# Redesigning a minibinder for a HEAT repeat protein

The target is a HEAT repeat domain-containing protein from Planctomycetia.

Target sequence: MNADSQKFISELPNLLRLLAVPTTTHTAPELWNRIDAFGWEECYPVLLGALESNDSDVKQLVLSVICYAADTHGNEFVQPFESVVLALLEDEDRLVRMSAVLAVESLRAFEPEFVAALRFIVGYDEPILASQALITLLELDIDRSVILELAPLFRK

Starting binder: MSEKLKKEFLEALKEHLEEKFGWSKEDFIKSGKLSNISKEDYKKAAKELDEIYEKYEKKAKEE

Backbone model:
Amino acid sequence: MNADSQKFISELPNLLRLLAVPTTTHTAPELWNRIDAFGWEECYPVLLGALESNDSDVKQLVLSVICYAADTHGNEFVQPFESVVLALLEDEDRLVRMSAVLAVESLRAFEPEFVAALRFIVGYDEPILASQALITLLELDIDRSVILELAPLFRK
Amino acid sequence: MSEKLKKEFLEALKEHLEEKFGWSKEDFIKSGKLSNISKEDYKKAAKELDEIYEKYEKKAKEE
Repeated sequence: MNADSQKFISELPNLLRLLAVPTTTHTAPELWNRIDAFGWEECYPVLLGALESNDSDVKQLVLSVICYAADTHGNEFVQPFESVVLALLEDEDRLVRMSAVLAVESLRAFEPEFVAALRFIVGYDEPILASQALITLLELDIDRSVILELAPLFRK
Repeated sequence: MSEKLKKEFLEALKEHLEEKFGWSKEDFIKSGKLSNISKEDYKKAAKELDEIYEKYEKKAKEE
């Protein structure tokens, strides 16, 4: 690892916090362009650490970067993030949970544990998250019985 | 539900989420944030979701 690589990696946690500020117009594209230029593999430990932190704004930002990477470079490119994204579907912050649902779509994470987590959100989470999880399940081509079975849960 | 009705239902849900909550995946990716919505607006939009679900549940049974 060269000096430029060590400098970027050491600065990346602070950059994440700076770019996560709600009022900036330079959030996710600035971050992913710099990671693209530097190299993703070296950044994975920092990004994973950020997703395991208590900073909801940083978690949302990193999830958006994962969506970008999956959509641009292919879902296999971000496969190392799958387990932490699964855990974030249960985060206490509704915006982090919603960001995680959007990331599942980009990851095309069709494993049974993701499907089960999405079905749980449809059944028990807040209406907007439940609707997004249902959209994701339908885009994964889950059969019609899922829709009819879950519909009464949203009448409450 | 037929594939046609499934697509109509998905589009109705997506349109409602974007219109009432200001959420789109493209905007999320670019901004790194999801919009925050007031409790009152959230509850109103959630109740309106019930109407969408009822509409498409009825249509699915009629097929």

All structures and changes in binding here are predictions, not measurements.

## The binder's second and third helices

The first trial is I29→M + L49→Y, and the predicted verdict is destabilizing for binding. In helix 2, methionine rests against target W32, C67 and Y68, as isoleucine did. In helix 3, tyrosine stays on target S131 but trades P127 for F154. Binder L34 also loses its backbone hydrogen bond to target Q60. Either mutation could be responsible, and the start remains the parent sequence, the best design so far on which each trial builds.

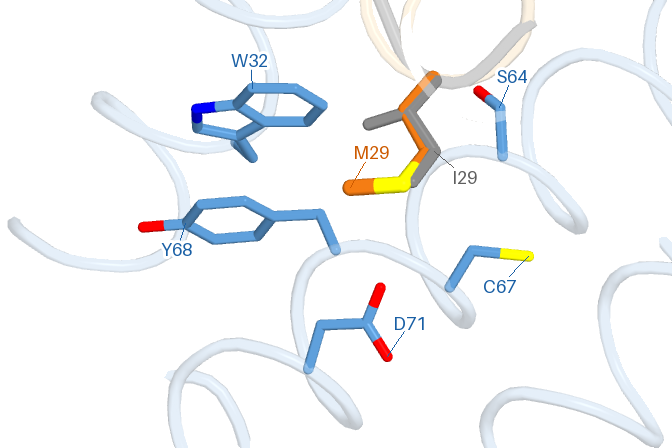
I29→M near target W32, C67 and Y68, with the old side chain gray, the new one orange and target residues blue. The close-ups each come from a single predicted structure, whose polar contacts are dashed; some don't hold up in repeat predictions, and the text doesn't count them.

If H16→V + E57→R is introduced, binding is predicted to improve. Position 16, in helix 1, has no lasting target contact before or after. In helix 3, position 57 gives up a salt bridge with target R155 and lies against P152 instead. These contacts do not readily explain the gain, but both mutations join the parent sequence.

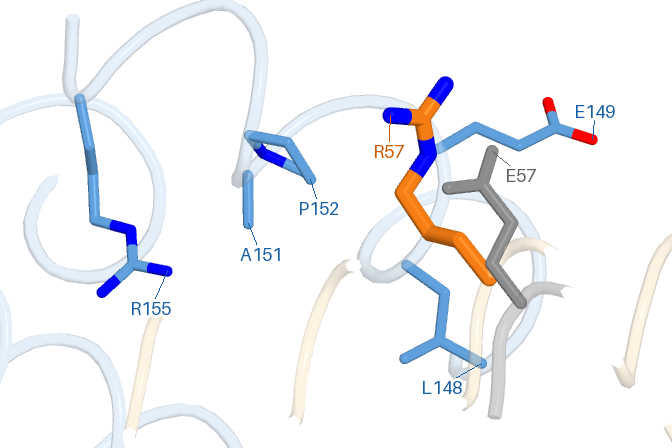
E57→R beside target A151, P152 and R155.

The F28→Y + Y53→V variant is modelled to bind about as well as the parent sequence. Tyrosine 28 adds hydrogen bonds to target S99 and the backbone of Q60 and S64, but loses packing against Q60, L63 and C67. Valine 53 cannot hydrogen-bond to target S131, and exchanges L134 for L150, A151 and F154. Gains and losses may cancel; neither mutation is kept.

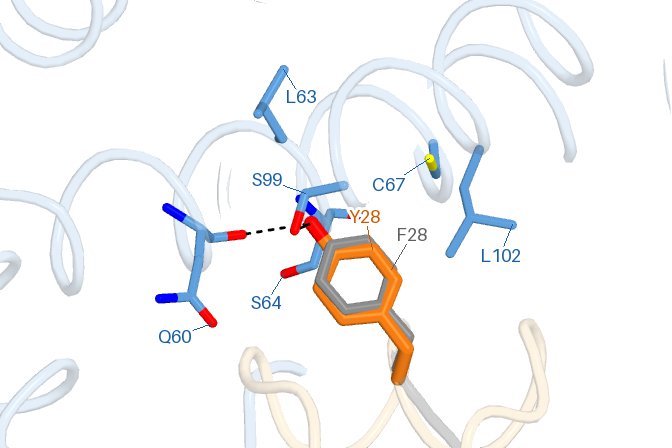
F28→Y among target Q60, S64, S99 and L102.

Carrying A46→M + E54→K, the computed complex appears about as stable as with the parent sequence. Alanine 46 touches target P127, and the longer methionine reaches I128 too. Position 54 has no steady partner with either charge. Both mutations are dropped.

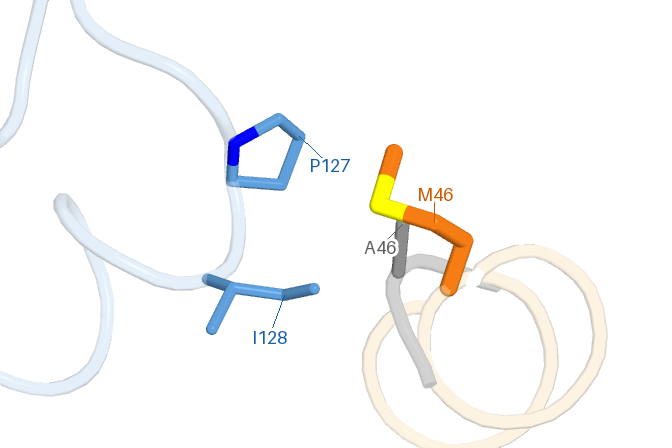
A46→M next to target P127 and I128.

If E54→G goes ahead, the parent sequence is expected to be matched as a binder. Neither residue holds a contact with the target, which probably explains why removing the side chain matters little, even though glycine tends to loosen helices. Glutamate stays.

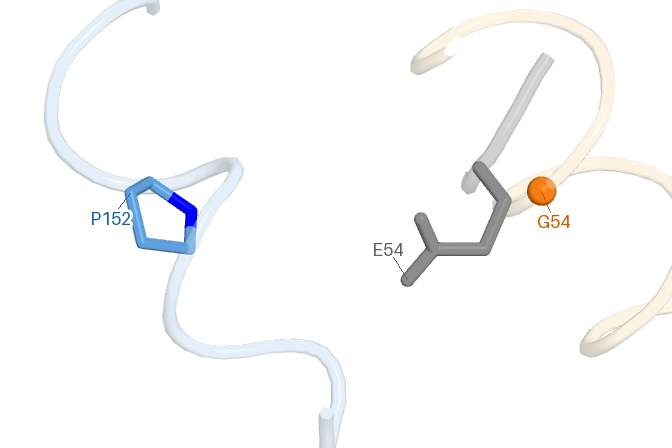
E54→G near target P152.

## The loops and their flanking helices

The next change is L34→H, and the predicted verdict is neutral. In the loop after helix 2, histidine keeps leucine's contacts with target L95 and M98. It gains a hydrogen bond to target S99 while the backbone bond to Q60 disappears, possibly an even trade. Leucine is retained.

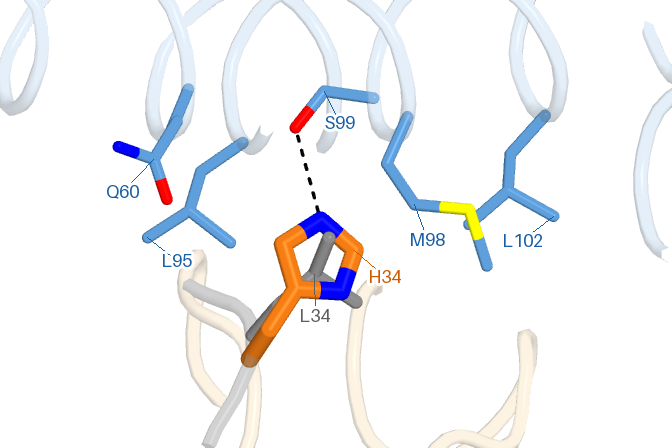
L34→H among target Q60, L95, M98 and S99.

If K6→R + E54→Q is introduced, essentially no change in binding is predicted. In helix 1, arginine preserves lysine's salt bridge to target D141 and hydrogen bond to the L138 backbone, and remains near the like charge of target R144. Glutamine 54 picks up a contact with target P152. Neither mutation is adopted.

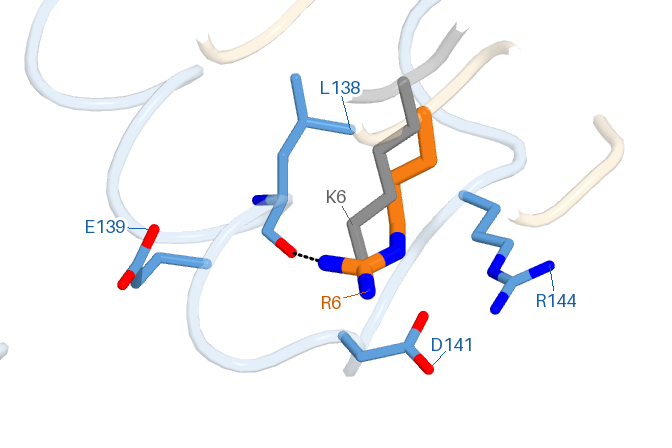
K6→R beside target L138, D141 and R144.

Against this target, the K33→R variant is a better predicted binder than the parent sequence. Lysine in this loop only grazes target V21, P22 and Q60. Arginine lies against target P22, hydrogen-bonds to the A20 backbone and forms a salt bridge with D57. Its broad guanidinium group can engage several acceptors at once, which plausibly explains the gain. R33 is carried forward.

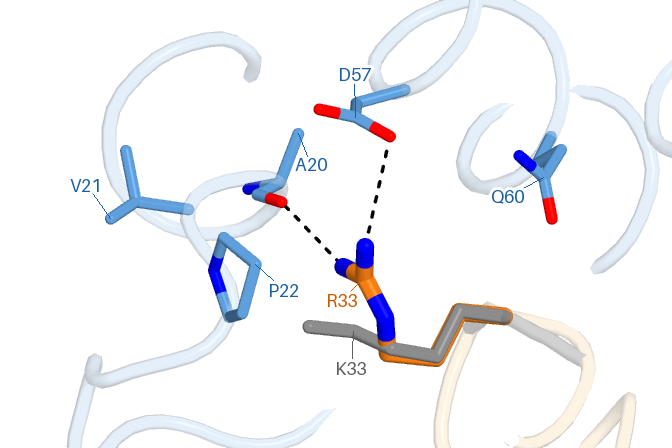
K33→R with target A20, P22 and D57.

With S31→A + R57→T, the modelled complex looks about as stable as with the parent sequence. Position 31, in helix 2, skims the target either way, while the shorter threonine 57 nearly loses contact with target A151. This suggests that arginine is not essential there, though the parent sequence stands.

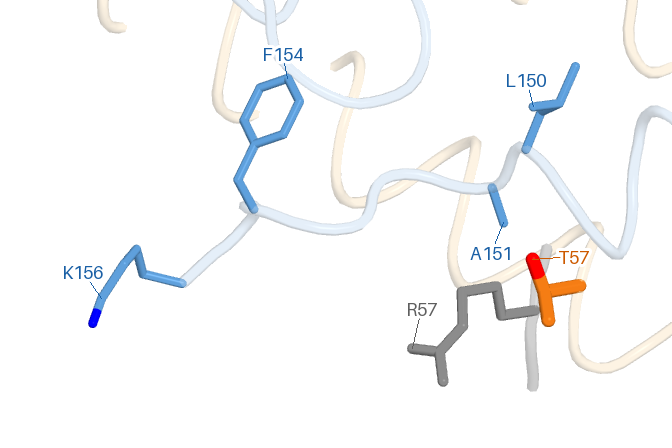
R57→T near target L150, A151 and F154.

If K30→R + R33→L goes ahead, the parent sequence is expected to remain the better binder. Arginine 30 meets target H26, where lysine only brushed the surface nearby. Leucine 33 touches target A20, V21, P22, D57 and Q60, but its side chain can form neither the hydrogen bond nor the salt bridge. That loss is a likely cause, although the pair is tested, and discarded, together.

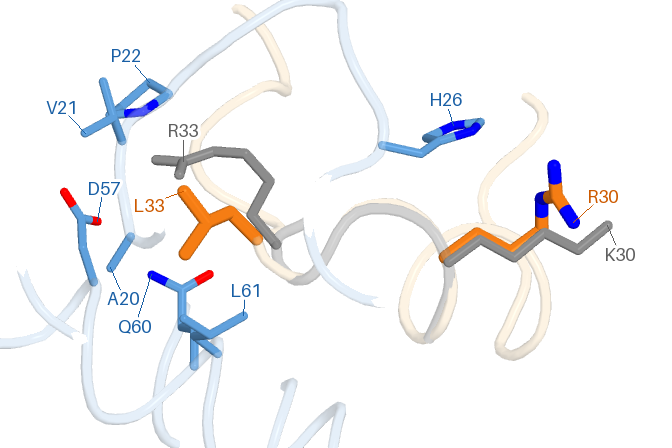
R33→L and K30→R with target A20, P22, H26 and D57.

For W23→L + K30→W, the computed verdict is destabilizing. In the loop after helix 1, W23 spans target L95, M98 and I128, whereas leucine reaches only I128. The new tryptophan 30 settles against target P29 and W32, which lysine hardly reached. That may not repay the lost hydrophobic cover, or may bring its own cost. Neither is kept.

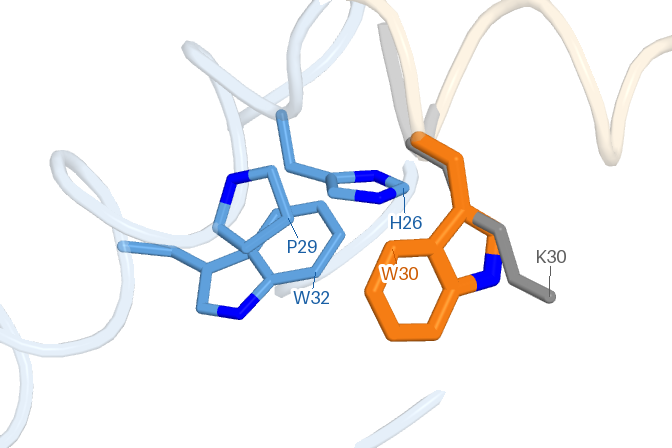
K30→W beside target H26, P29 and W32.

## Where the first and third helices meet the target

If Y53→Q + K55→E is introduced, the prediction is improved binding. Glutamine 53 still hydrogen-bonds to target S131, adds a bond to R155, and leans on L134 in place of F154. A flexible amide may suit these polar neighbors. Position 55 makes no steady target contact, but its charge reversal could contribute indirectly. Both enter the parent sequence.

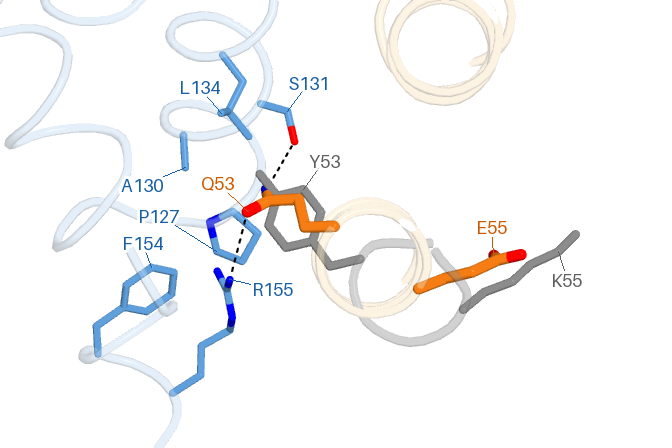
Y53→Q and K55→E with target S131, L134 and R155.

The K6→R + Y42→M variant is predicted to bind far worse than the parent sequence. In helix 3, Y42 hydrogen-bonds to target R94 and E126 and packs against them and I128; methionine keeps only I128. Arginine 6 this time loses the salt bridge to target D141. Since K6→R was tolerated in an earlier pair, suspicion falls mainly on losing tyrosine, though no trial isolates it. Both are rejected.

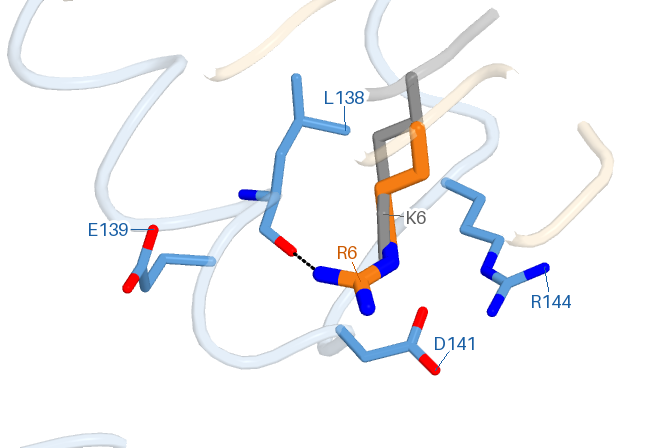
K6→R near target L138, E139, D141 and R144.

Carrying L49→F, the modelled complex appears far less stable than with the parent sequence. Phenylalanine touches the same target residues as leucine: P127, I128 and S131. Nearby, binder L13 and L17 lose target S131, and binder D50 loses target P127. The ring may crowd its neighbors, consistent with the earlier setback involving tyrosine here, but contacts alone do not explain so large a drop. Leucine stays.

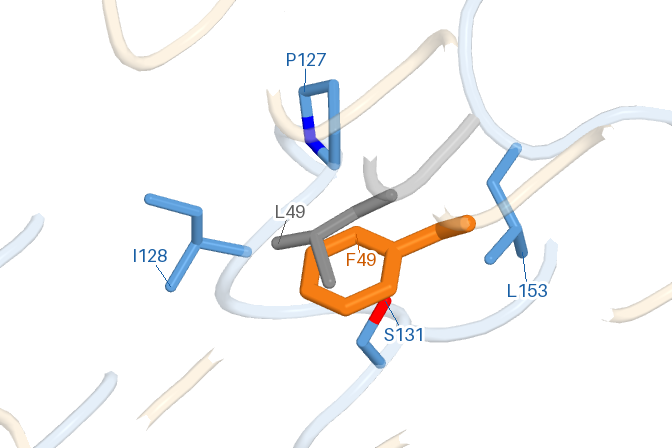
L49→F against target P127, I128 and S131.

If F21→L goes ahead, the parent sequence is predicted to be outperformed. By now F21, in helix 1, has no steady contact with the target. Leucine restores packing against target I128, which binder A46 also reaches, and binder R33 regains its links to target A20 and D57. The smaller, branched side chain may fit more easily, and it is kept.

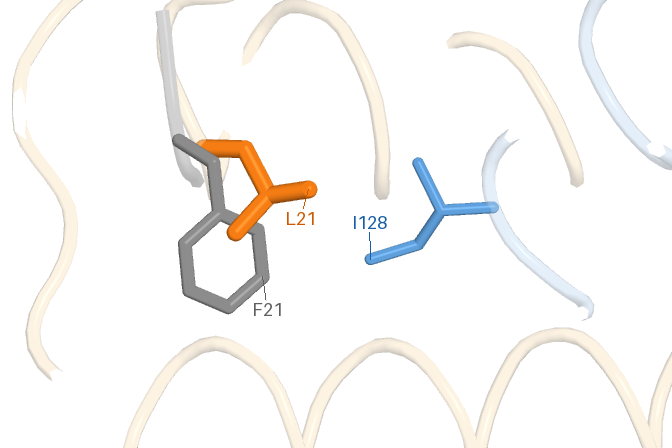
F21→L beside target I128.

With E3→D, the predicted verdict is neutral. The shorter acid keeps the salt bridge from helix 1 to target R144 and no longer sits close to the like charge of D141. Any benefit may be offset by binder R33 losing its bridge to target D57. Glutamate remains.

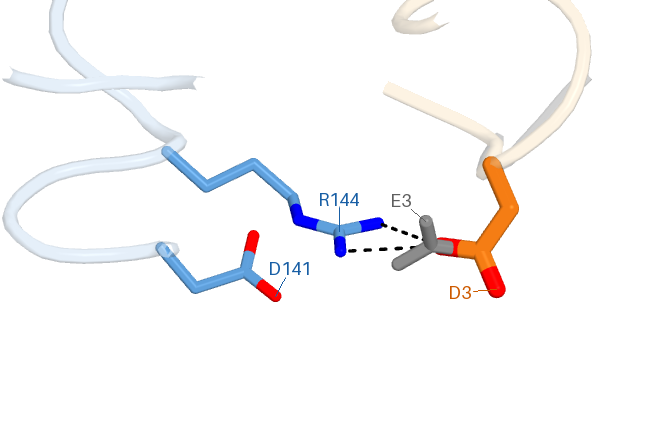
E3→D with target D141 and R144.

## The interface as a whole

The best design carries H16→V + F21→L + K33→R + Y53→Q + K55→E + E57→R. It is predicted to bind far better than the start, with a confidently modelled interface.

Final binder: MSEKLKKEFLEALKEVLEEKLGWSKEDFIKSGRLSNISKEDYKKAAKELDEIQEEYRKKAKEE

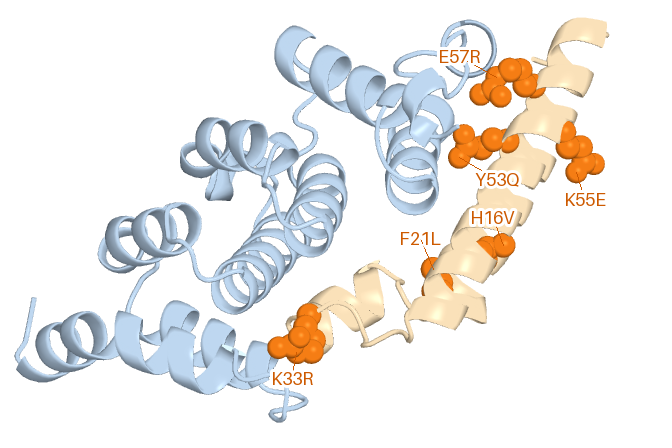
The final complex, with the target pale blue, the binder pale orange and side chains that differ from the start as orange spheres.

The predictions favor a hydrophobic center of well-sized side chains. Binder F9, L10, L13 and L17 cover the target helix running from I128 to L138, with leucines at binder positions 21 and 49 around target I128. Binder W23 and L34 cover target L95 and M98, while binder F28 and I29 share target C67.

Around this center, they favor specific polar partners: arginine at 33 for target A20 and D57, tyrosine at 42 for target E126, and probably glutamine at 53 for target S131 and R155. Binder lysines 6, 14 and 25 pair with target acids, whereas position 54 is permissive.

The clearest thing to avoid is an aromatic ring at 49. Paired mutations also argue against replacing Y42 or R33 with nonpolar side chains, or shrinking W23. Extra contacts alone do not reliably improve predicted binding.